# Reading a minibinder interface on a nuclear transport factor 2 family protein

Target, a nuclear transport factor 2 family protein from a Rhodothermaceae bacterium (possibly one domain of it): MYRAFPFLLILLYAPATFAQEANPEDVSSPDVIVQTLYDIISTPAGEAPDWDRWRTLFIPEARLIAISSNESGRNSYFTWTYEEYISQVGPYFLENPFYEVEVSHTSERFGNLVHRFSTYESYRALGLEPFSRGINSIQLLRMDNRWWIVTIFWQSESDSLPLPKKYLPGE

Starting binder, 65 residues: MKNFTIRVRKYEIIKEDEEPNENDEEPMKFMGLPALMIYKSMEKIKLPNGDYLYIYDVELVPIEE

A model of the two together, with the target as the first chain:
Amino acid sequence: MYRAFPFLLILLYAPATFAQEANPEDVSSPDVIVQTLYDIISTPAGEAPDWDRWRTLFIPEARLIAISSNESGRNSYFTWTYEEYISQVGPYFLENPFYEVEVSHTSERFGNLVHRFSTYESYRALGLEPFSRGINSIQLLRMDNRWWIVTIFWQSESDSLPLPKKYLPGE
Amino acid sequence: MKNFTIRVRKYEIIKEDEEPNENDEEPMKFMGLPALMIYKSMEKIKLPNGDYLYIYDVELVPIEE
């Protein structure tokens, strides 16, 4: 037992854990924070997203929610905190190339509230046809002189649910 | 491109007089990859209106050749 070792050397060996502060350039406007979100998850296979940068975008209570529908038309959902998304979905991003971009959006703002209907397209490599597209419904909060993500709530396009033209680019 | 296996939670609300699908497995597409959703456990919580919130632990397994 290290009675003479415990306090100074243990403190030297104990990790000093500090929450990463957001880069102001990542969270300066609704457009910027949403672009940052998509940039973080756009990585080649074998490269993990910058999850420390990811953590800086969200309020502590933020939710990520994906809609799922079965063949009978019954809807269900998956839900994550931003930490749960890292641990549960992070292996997908490490193992598979994934690039996601916003191709169009509509937005409403009232004071410190923004909601954004962000049309996404997902690719295995830039320059290929997308393998998926859909809508990220994103709720944003202006607080502490920056923007924060409150909710990302999404559904992918399917054969039975095509994206309306008004949510596509070139409308 | 490498495949993956992940564990996630799935939620649905089912009316008091209905039952969930009893299949142990369900094909799906997860983020562009064909996968099998394997139901590992289930719990249900009665809601104030009498309906149930079903909570599943599922495993998503890529379908390989």

The target site includes a strand running from R74 to W80, a helical stretch carrying Q88, V89, Y92 and F93, and the loop residues N96, F98 and R124. The binder lays its first strand along the target's strand, while binder residues 30 to 33 sit around target Y92.

Every structure and outcome here comes from computation, not from an assay. Each mutant carries one edit to the binder and is compared with the reference, the best design so far.

## The binder's strands

Q: Binder K46, in strand 3, makes no steady contact with the target. Following K46→E, how does the mutant compare with the reference?

A: It is predicted to bind comparably, so the reference stays. E46 finds no steady partner either, although binder I14 now touches target R74. The charge reversal is probably too far from the target to matter.

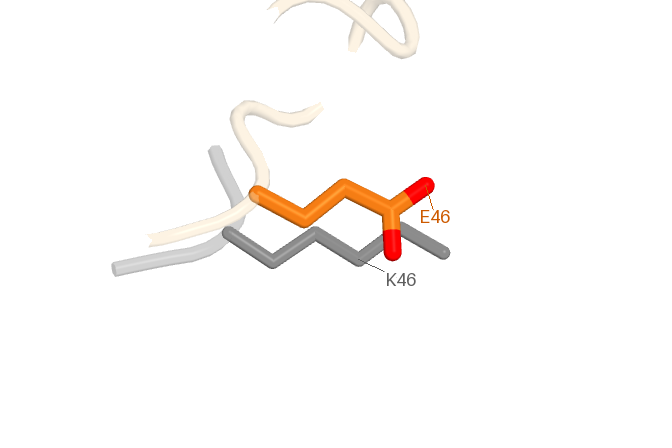
K46→E, with the old side chain gray and the new one orange; target residues, blue in these close-ups, are too distant to appear here. Each close-up shows one of several predicted models, with close polar atoms joined by dashes; the discussion ignores those that don't recur across predictions.

Q: Binder E12, in strand 1, rests against target S76. True or false: with E12→I, the binder no longer binds as well as the reference.

A: False; it is predicted to bind better, and this mutant becomes the reference. I12 lies against both S76 and R74 of the target, and binder E22 gains a salt bridge to R74. Isoleucine suits a strand and may offer a better nonpolar surface for the arginine's long stem.

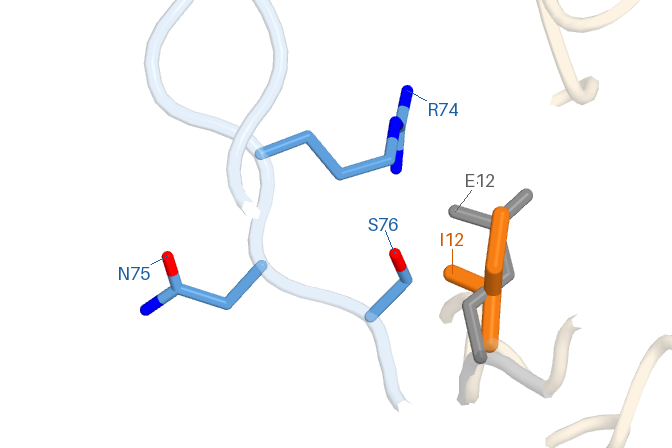
E12→I beside target R74, N75 and S76.

Q: Binder Y11, in strand 1, pairs its backbone with target Y77 and leans on Y77 and T79. In which direction does Y11→R shift affinity?

A: Neither; predicted affinity is about unchanged, and Y11 stays. R11 keeps all these contacts, though the bridge from binder E22 to target R74 disappears. Backbone pairing does not need an aromatic ring, which may explain the tolerance.

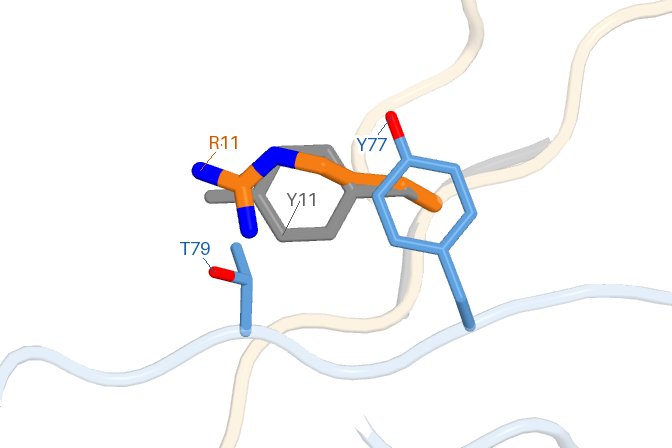
Y11→R beside target Y77 and T79.

Q: Binder R9, in strand 1, only grazes target Y77, F78 and T79. Does R9→V make a better or a worse binder?

A: Neither, by prediction, and the edit is dropped. V9 skims the same residues plus target Q88. Binder I6 gains contact with target P91, while binder V8 loses target W80. Position 9 seems to contribute little directly.

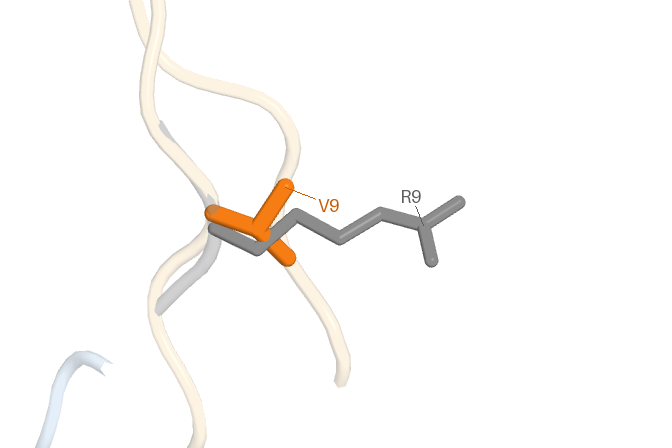
R9→V, with no target residue near enough to draw.

## The binder's loops

Q: Binder N21 brushes target N70 and R74. Following N21→D, how does binding compare with the reference?

A: Predicted binding is comparable, so N21 stays. D21 forms a salt bridge with target R74, but binder E22 loses its own. One acid appears simply to replace another.

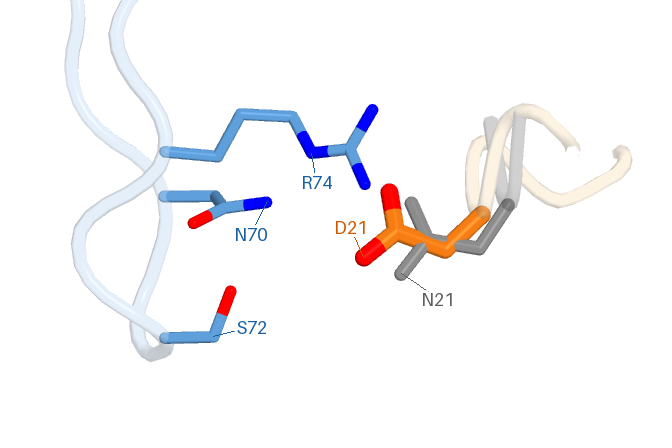
N21→D near target N70, S72 and R74.

Q: In the reference, binder E18 makes only glancing contact with target R74. True or false: with E18→D, the binder binds less well.

A: False; it is expected to bind about as well, and the reference holds. The shorter D18 has no steady target contact, but there was probably little to lose.

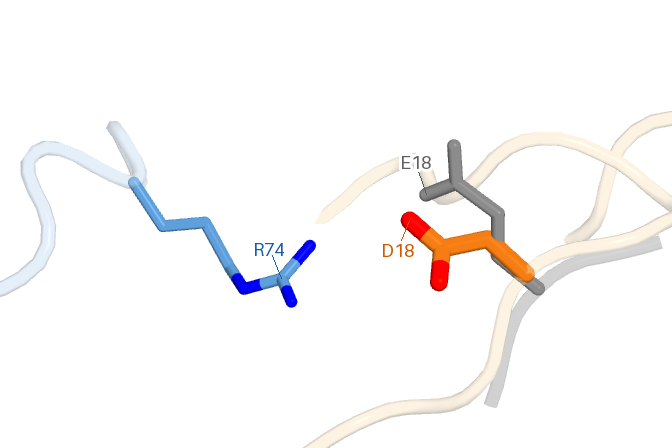
E18→D near target R74.

Q: Binder M31 nestles among target Y92, F93 and F98, and its backbone hydrogen-bonds to target Y92 and R124. Predict which way M31→F shifts affinity.

A: Neither way; computed affinity stays about level, and M31 remains. F31 keeps these contacts and adds target V89, which binder F30 now also touches. The aromatic pocket seems to accept a ring without rewarding the extra bulk.

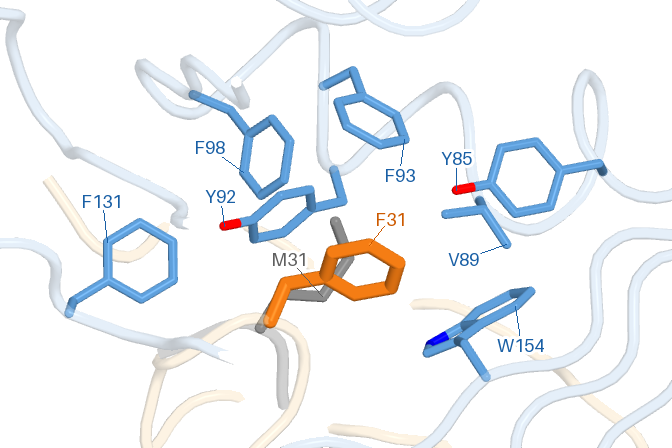
M31→F among target Y85, V89, Y92, F93, F98, F131 and W154.

Q: Binder E19 lies at the edge of contact with target R74. Is the E19→Q mutant a better or a worse binder?

A: It is predicted to be comparable and is set aside. Q19 makes a backbone hydrogen bond to target R74, and binder F30 gains target V89, while binder E22 loses its bridge to R74. The gains and the loss may offset each other.

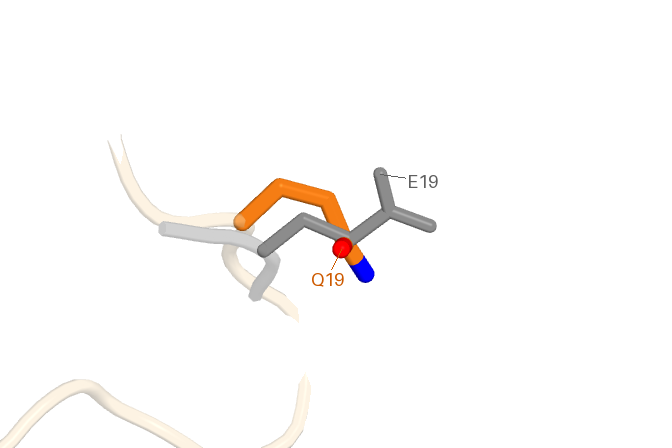
E19→Q, with no target residue within drawing range.

## Along the target's R74–F78 stretch

Q: Binder K10, in strand 1, lies across target S76 and F78. Following K10→M, how does binding compare with the reference?

A: It is predicted to be worse, so K10 stays. M10 still touches both residues. Binder I12 gains target N75, and target R74 trades its bridge with binder E22 for a hydrogen bond to the backbone of binder E19. These contacts do not clearly explain the drop; lysine's charged tip may supply something methionine lacks.

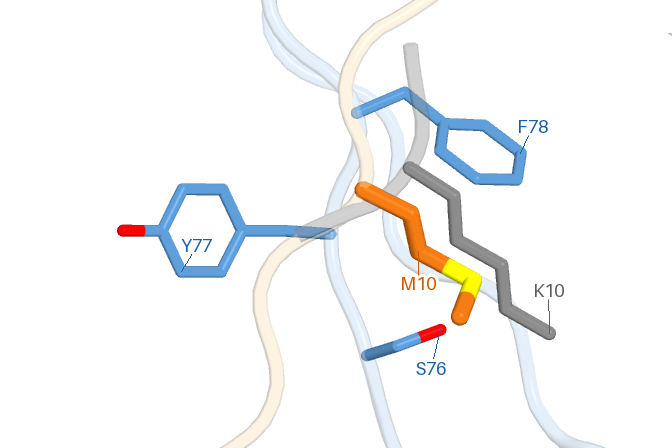
K10→M beside target S76, Y77 and F78.

Q: Binder L53, in strand 4, scarcely reaches target Y77. True or false: L53→E weakens binding.

A: False; modelled binding is much the same, and the edit is not kept. E53 is just as marginal to Y77, so the new charge probably has little effect on the interface.

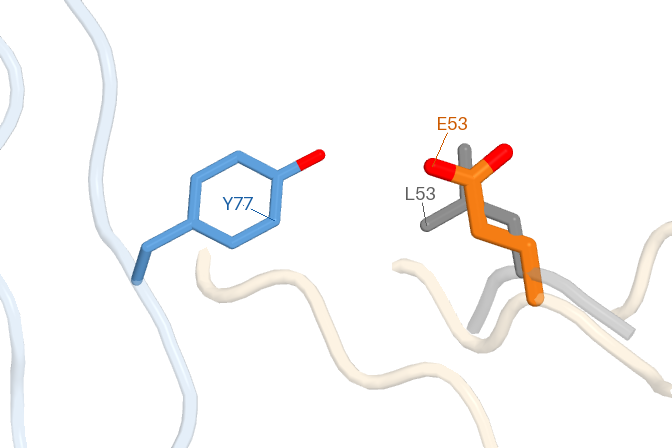
L53→E near target Y77.

Q: Binder I14, in strand 1, grazes target R74. In which direction does I14→L move affinity?

A: In neither; predicted affinity is similar, and I14 stays. L14 settles against R74, and the other contacts shift just as they do with K10→M. Since those shifts cost nothing evident here, the earlier drop more likely arises at position 10 itself.

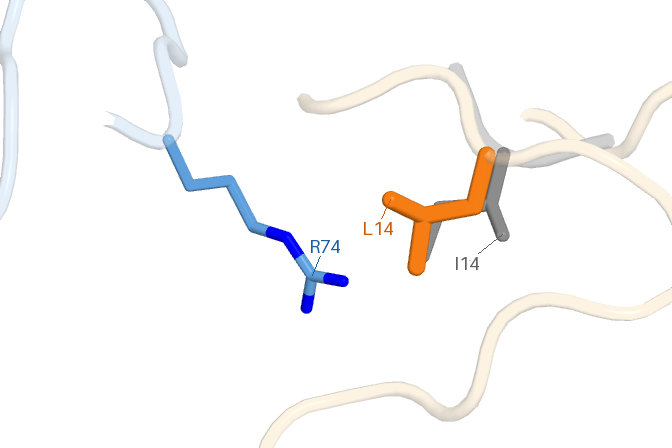
I14→L beside target R74.

## The patch around target Y92

Q: Binder L33, in strand 3, presses against target Y92 and R124. Does L33→D give a better or a worse binder?

A: A better one, by prediction, and it becomes the reference, carrying I12 and D33. The aspartate gives up leucine's packing and forms a salt bridge with target R124. Binder M31 loses its backbone bond to target Y92, and binder K2 comes near the like charge of R124. The new charge pair apparently outweighs these costs.

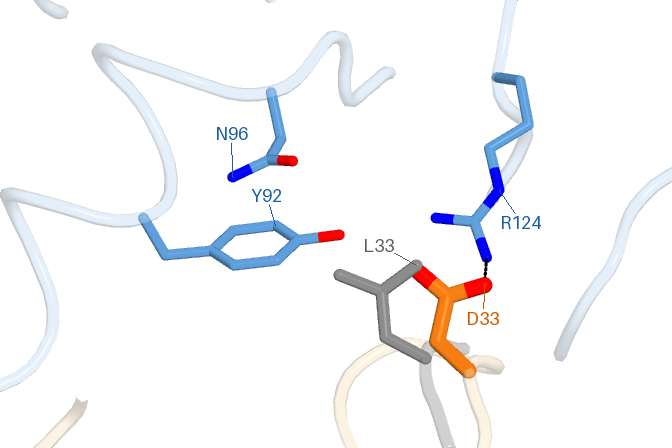
L33→D beside target Y92, N96 and R124.

Q: Binder M31 still sits among target Y92, F93 and F98, with a backbone bond to target R124. Following M31→L, how does the mutant compare?

A: It is expected to bind comparably, so M31 stays. L31 keeps these contacts and restores the backbone bond to target Y92, which binder D33 now also touches and hydrogen-bonds. Methionine, phenylalanine and leucine all serve, suggesting that a sizeable nonpolar group matters more than its exact shape.

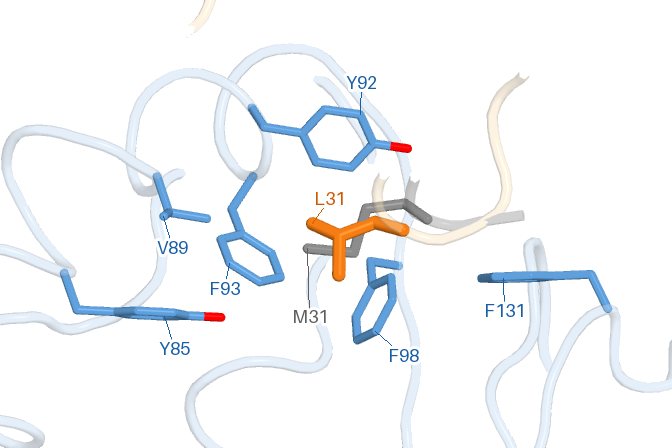
M31→L among target Y85, V89, Y92, F93, F98 and F131.

## Around target F78

Q: Binder K10 rests on target S76 and F78. True or false: with K10→I, the binder no longer binds as well as the reference.

A: True; it is predicted to bind far less well, and K10 stays. The mutant cannot be placed on the target with confidence, so its contacts are unknown. Like methionine, isoleucine lacks the charge, and its shorter, branched shape may also fit poorly.

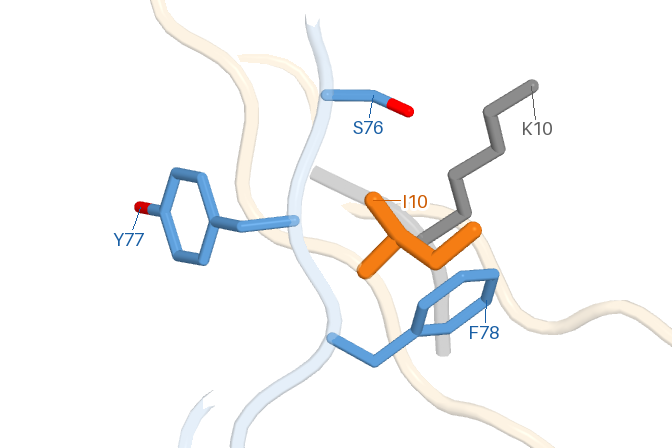
K10→I laid onto the reference's pose, beside target S76, Y77 and F78.

Q: Binder V8, in strand 1, lies against target F78 and W80. Predict the direction in which V8→T shifts affinity.

A: Upward; predicted affinity rises, and T8 joins I12 and D33 in the new reference. T8 keeps the contact with F78 and hydrogen-bonds to target W80 and Q88. Binder N3 gains a backbone bond to target N96, while binder I14 leaves target R74. Threonine probably helps by keeping valine's shape while offering a hydroxyl to polar neighbours.

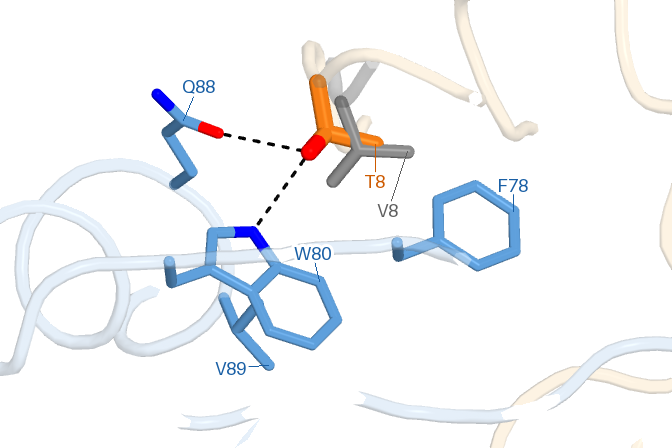
V8→T among target F78, W80, Q88 and V89.

Q: Binder V58, in strand 4, only just reaches target F78. Does V58→I make the binder better or worse?

A: Neither, in the prediction, and V58 remains. The longer I58 does rest on F78, but this added contact seems too minor to matter.

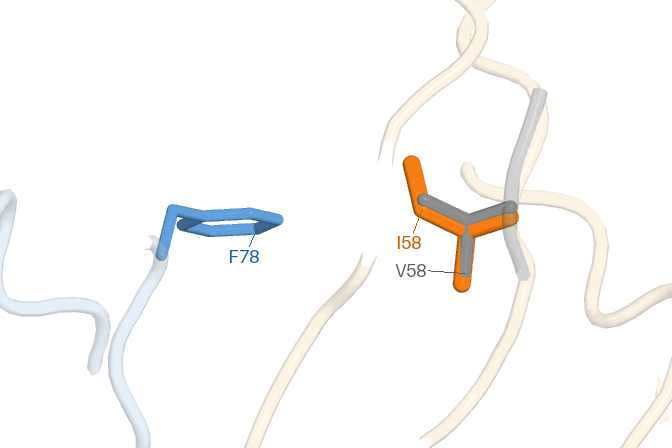
V58→I beside target F78.

Q: Binder K10 spans target S76 and F78. Following K10→G, how does binding compare with the reference?

A: Predicted binding is worse, and the reference holds. G10 merely skirts target Y77 and F78. Glycine removes both the stem and the charge, and its flexibility may loosen the strand.

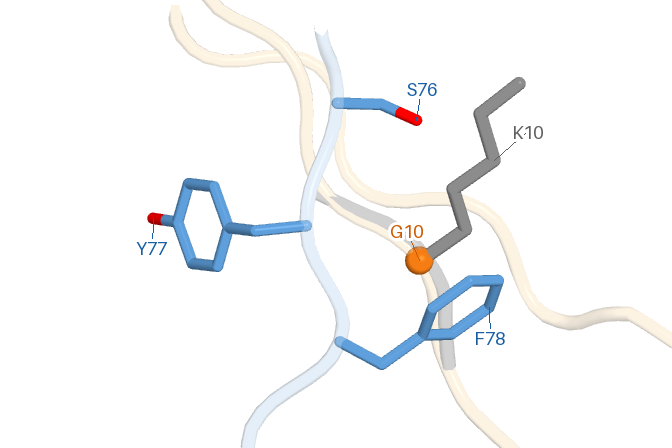
K10→G beside target S76, Y77 and F78.

Q: The reference now includes T8, with binder K10 still on target S76 and F78. True or false: in this setting, K10→I weakens binding.

A: True; the predicted drop is clear, though less severe than before, and K10 stays. I10 only brushes target S76, Y77 and F78. Binder T8 loses target F78 and Q88, and binder N3 loses its bond to target N96. Instead, binder I6 touches target W80 and Q88, and the backbone of binder R7 bonds to Q88. The strand appears to sit differently without lysine.

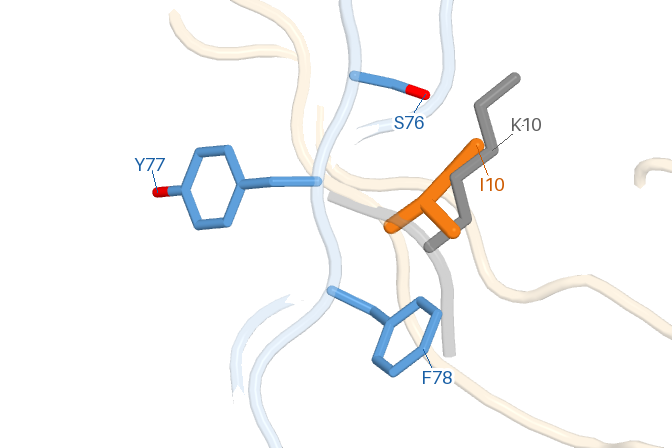
K10→I in the T8 background, beside target S76, Y77 and F78.

## What this target wants

The best design combines E12→I, L33→D and V8→T: MKNFTIRTRKYIIIKEDEEPNENDEEPMKFMGDPALMIYKSMEKIKLPNGDYLYIYDVELVPIEE

It is predicted to bind far better than the starting design, and its interface is modelled with confidence.

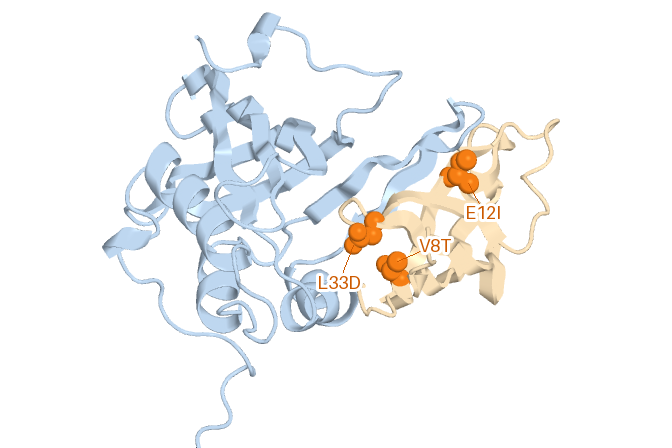
The final complex, with the target pale blue, the binder pale orange and the side chains that differ from the start as orange spheres.

Along the target's strand, the predictions favor a small hydroxyl-bearing residue at binder position 8, bonding to target W80 and Q88, and a nonpolar, strand-friendly residue at 12, against target R74 and S76. Position 10 favors lysine, plausibly for its long stem and charged tip together. Position 11 pairs with target Y77 through its backbone and takes tyrosine or arginine.

Around target Y92, they favor a sizeable nonpolar side chain at binder position 31 and an acid at 33, facing target R124. Binder F4 and F30 on target Y92, and binder M37 on target F78, also belong to the interface but are untested.

The main thing to avoid is replacing binder K10, since methionine, isoleucine and glycine all lower predicted binding. Edits at the fringe, extra bulk at 31 or 58, and reshuffling the loop partners of target R74 bring no clear predicted gain.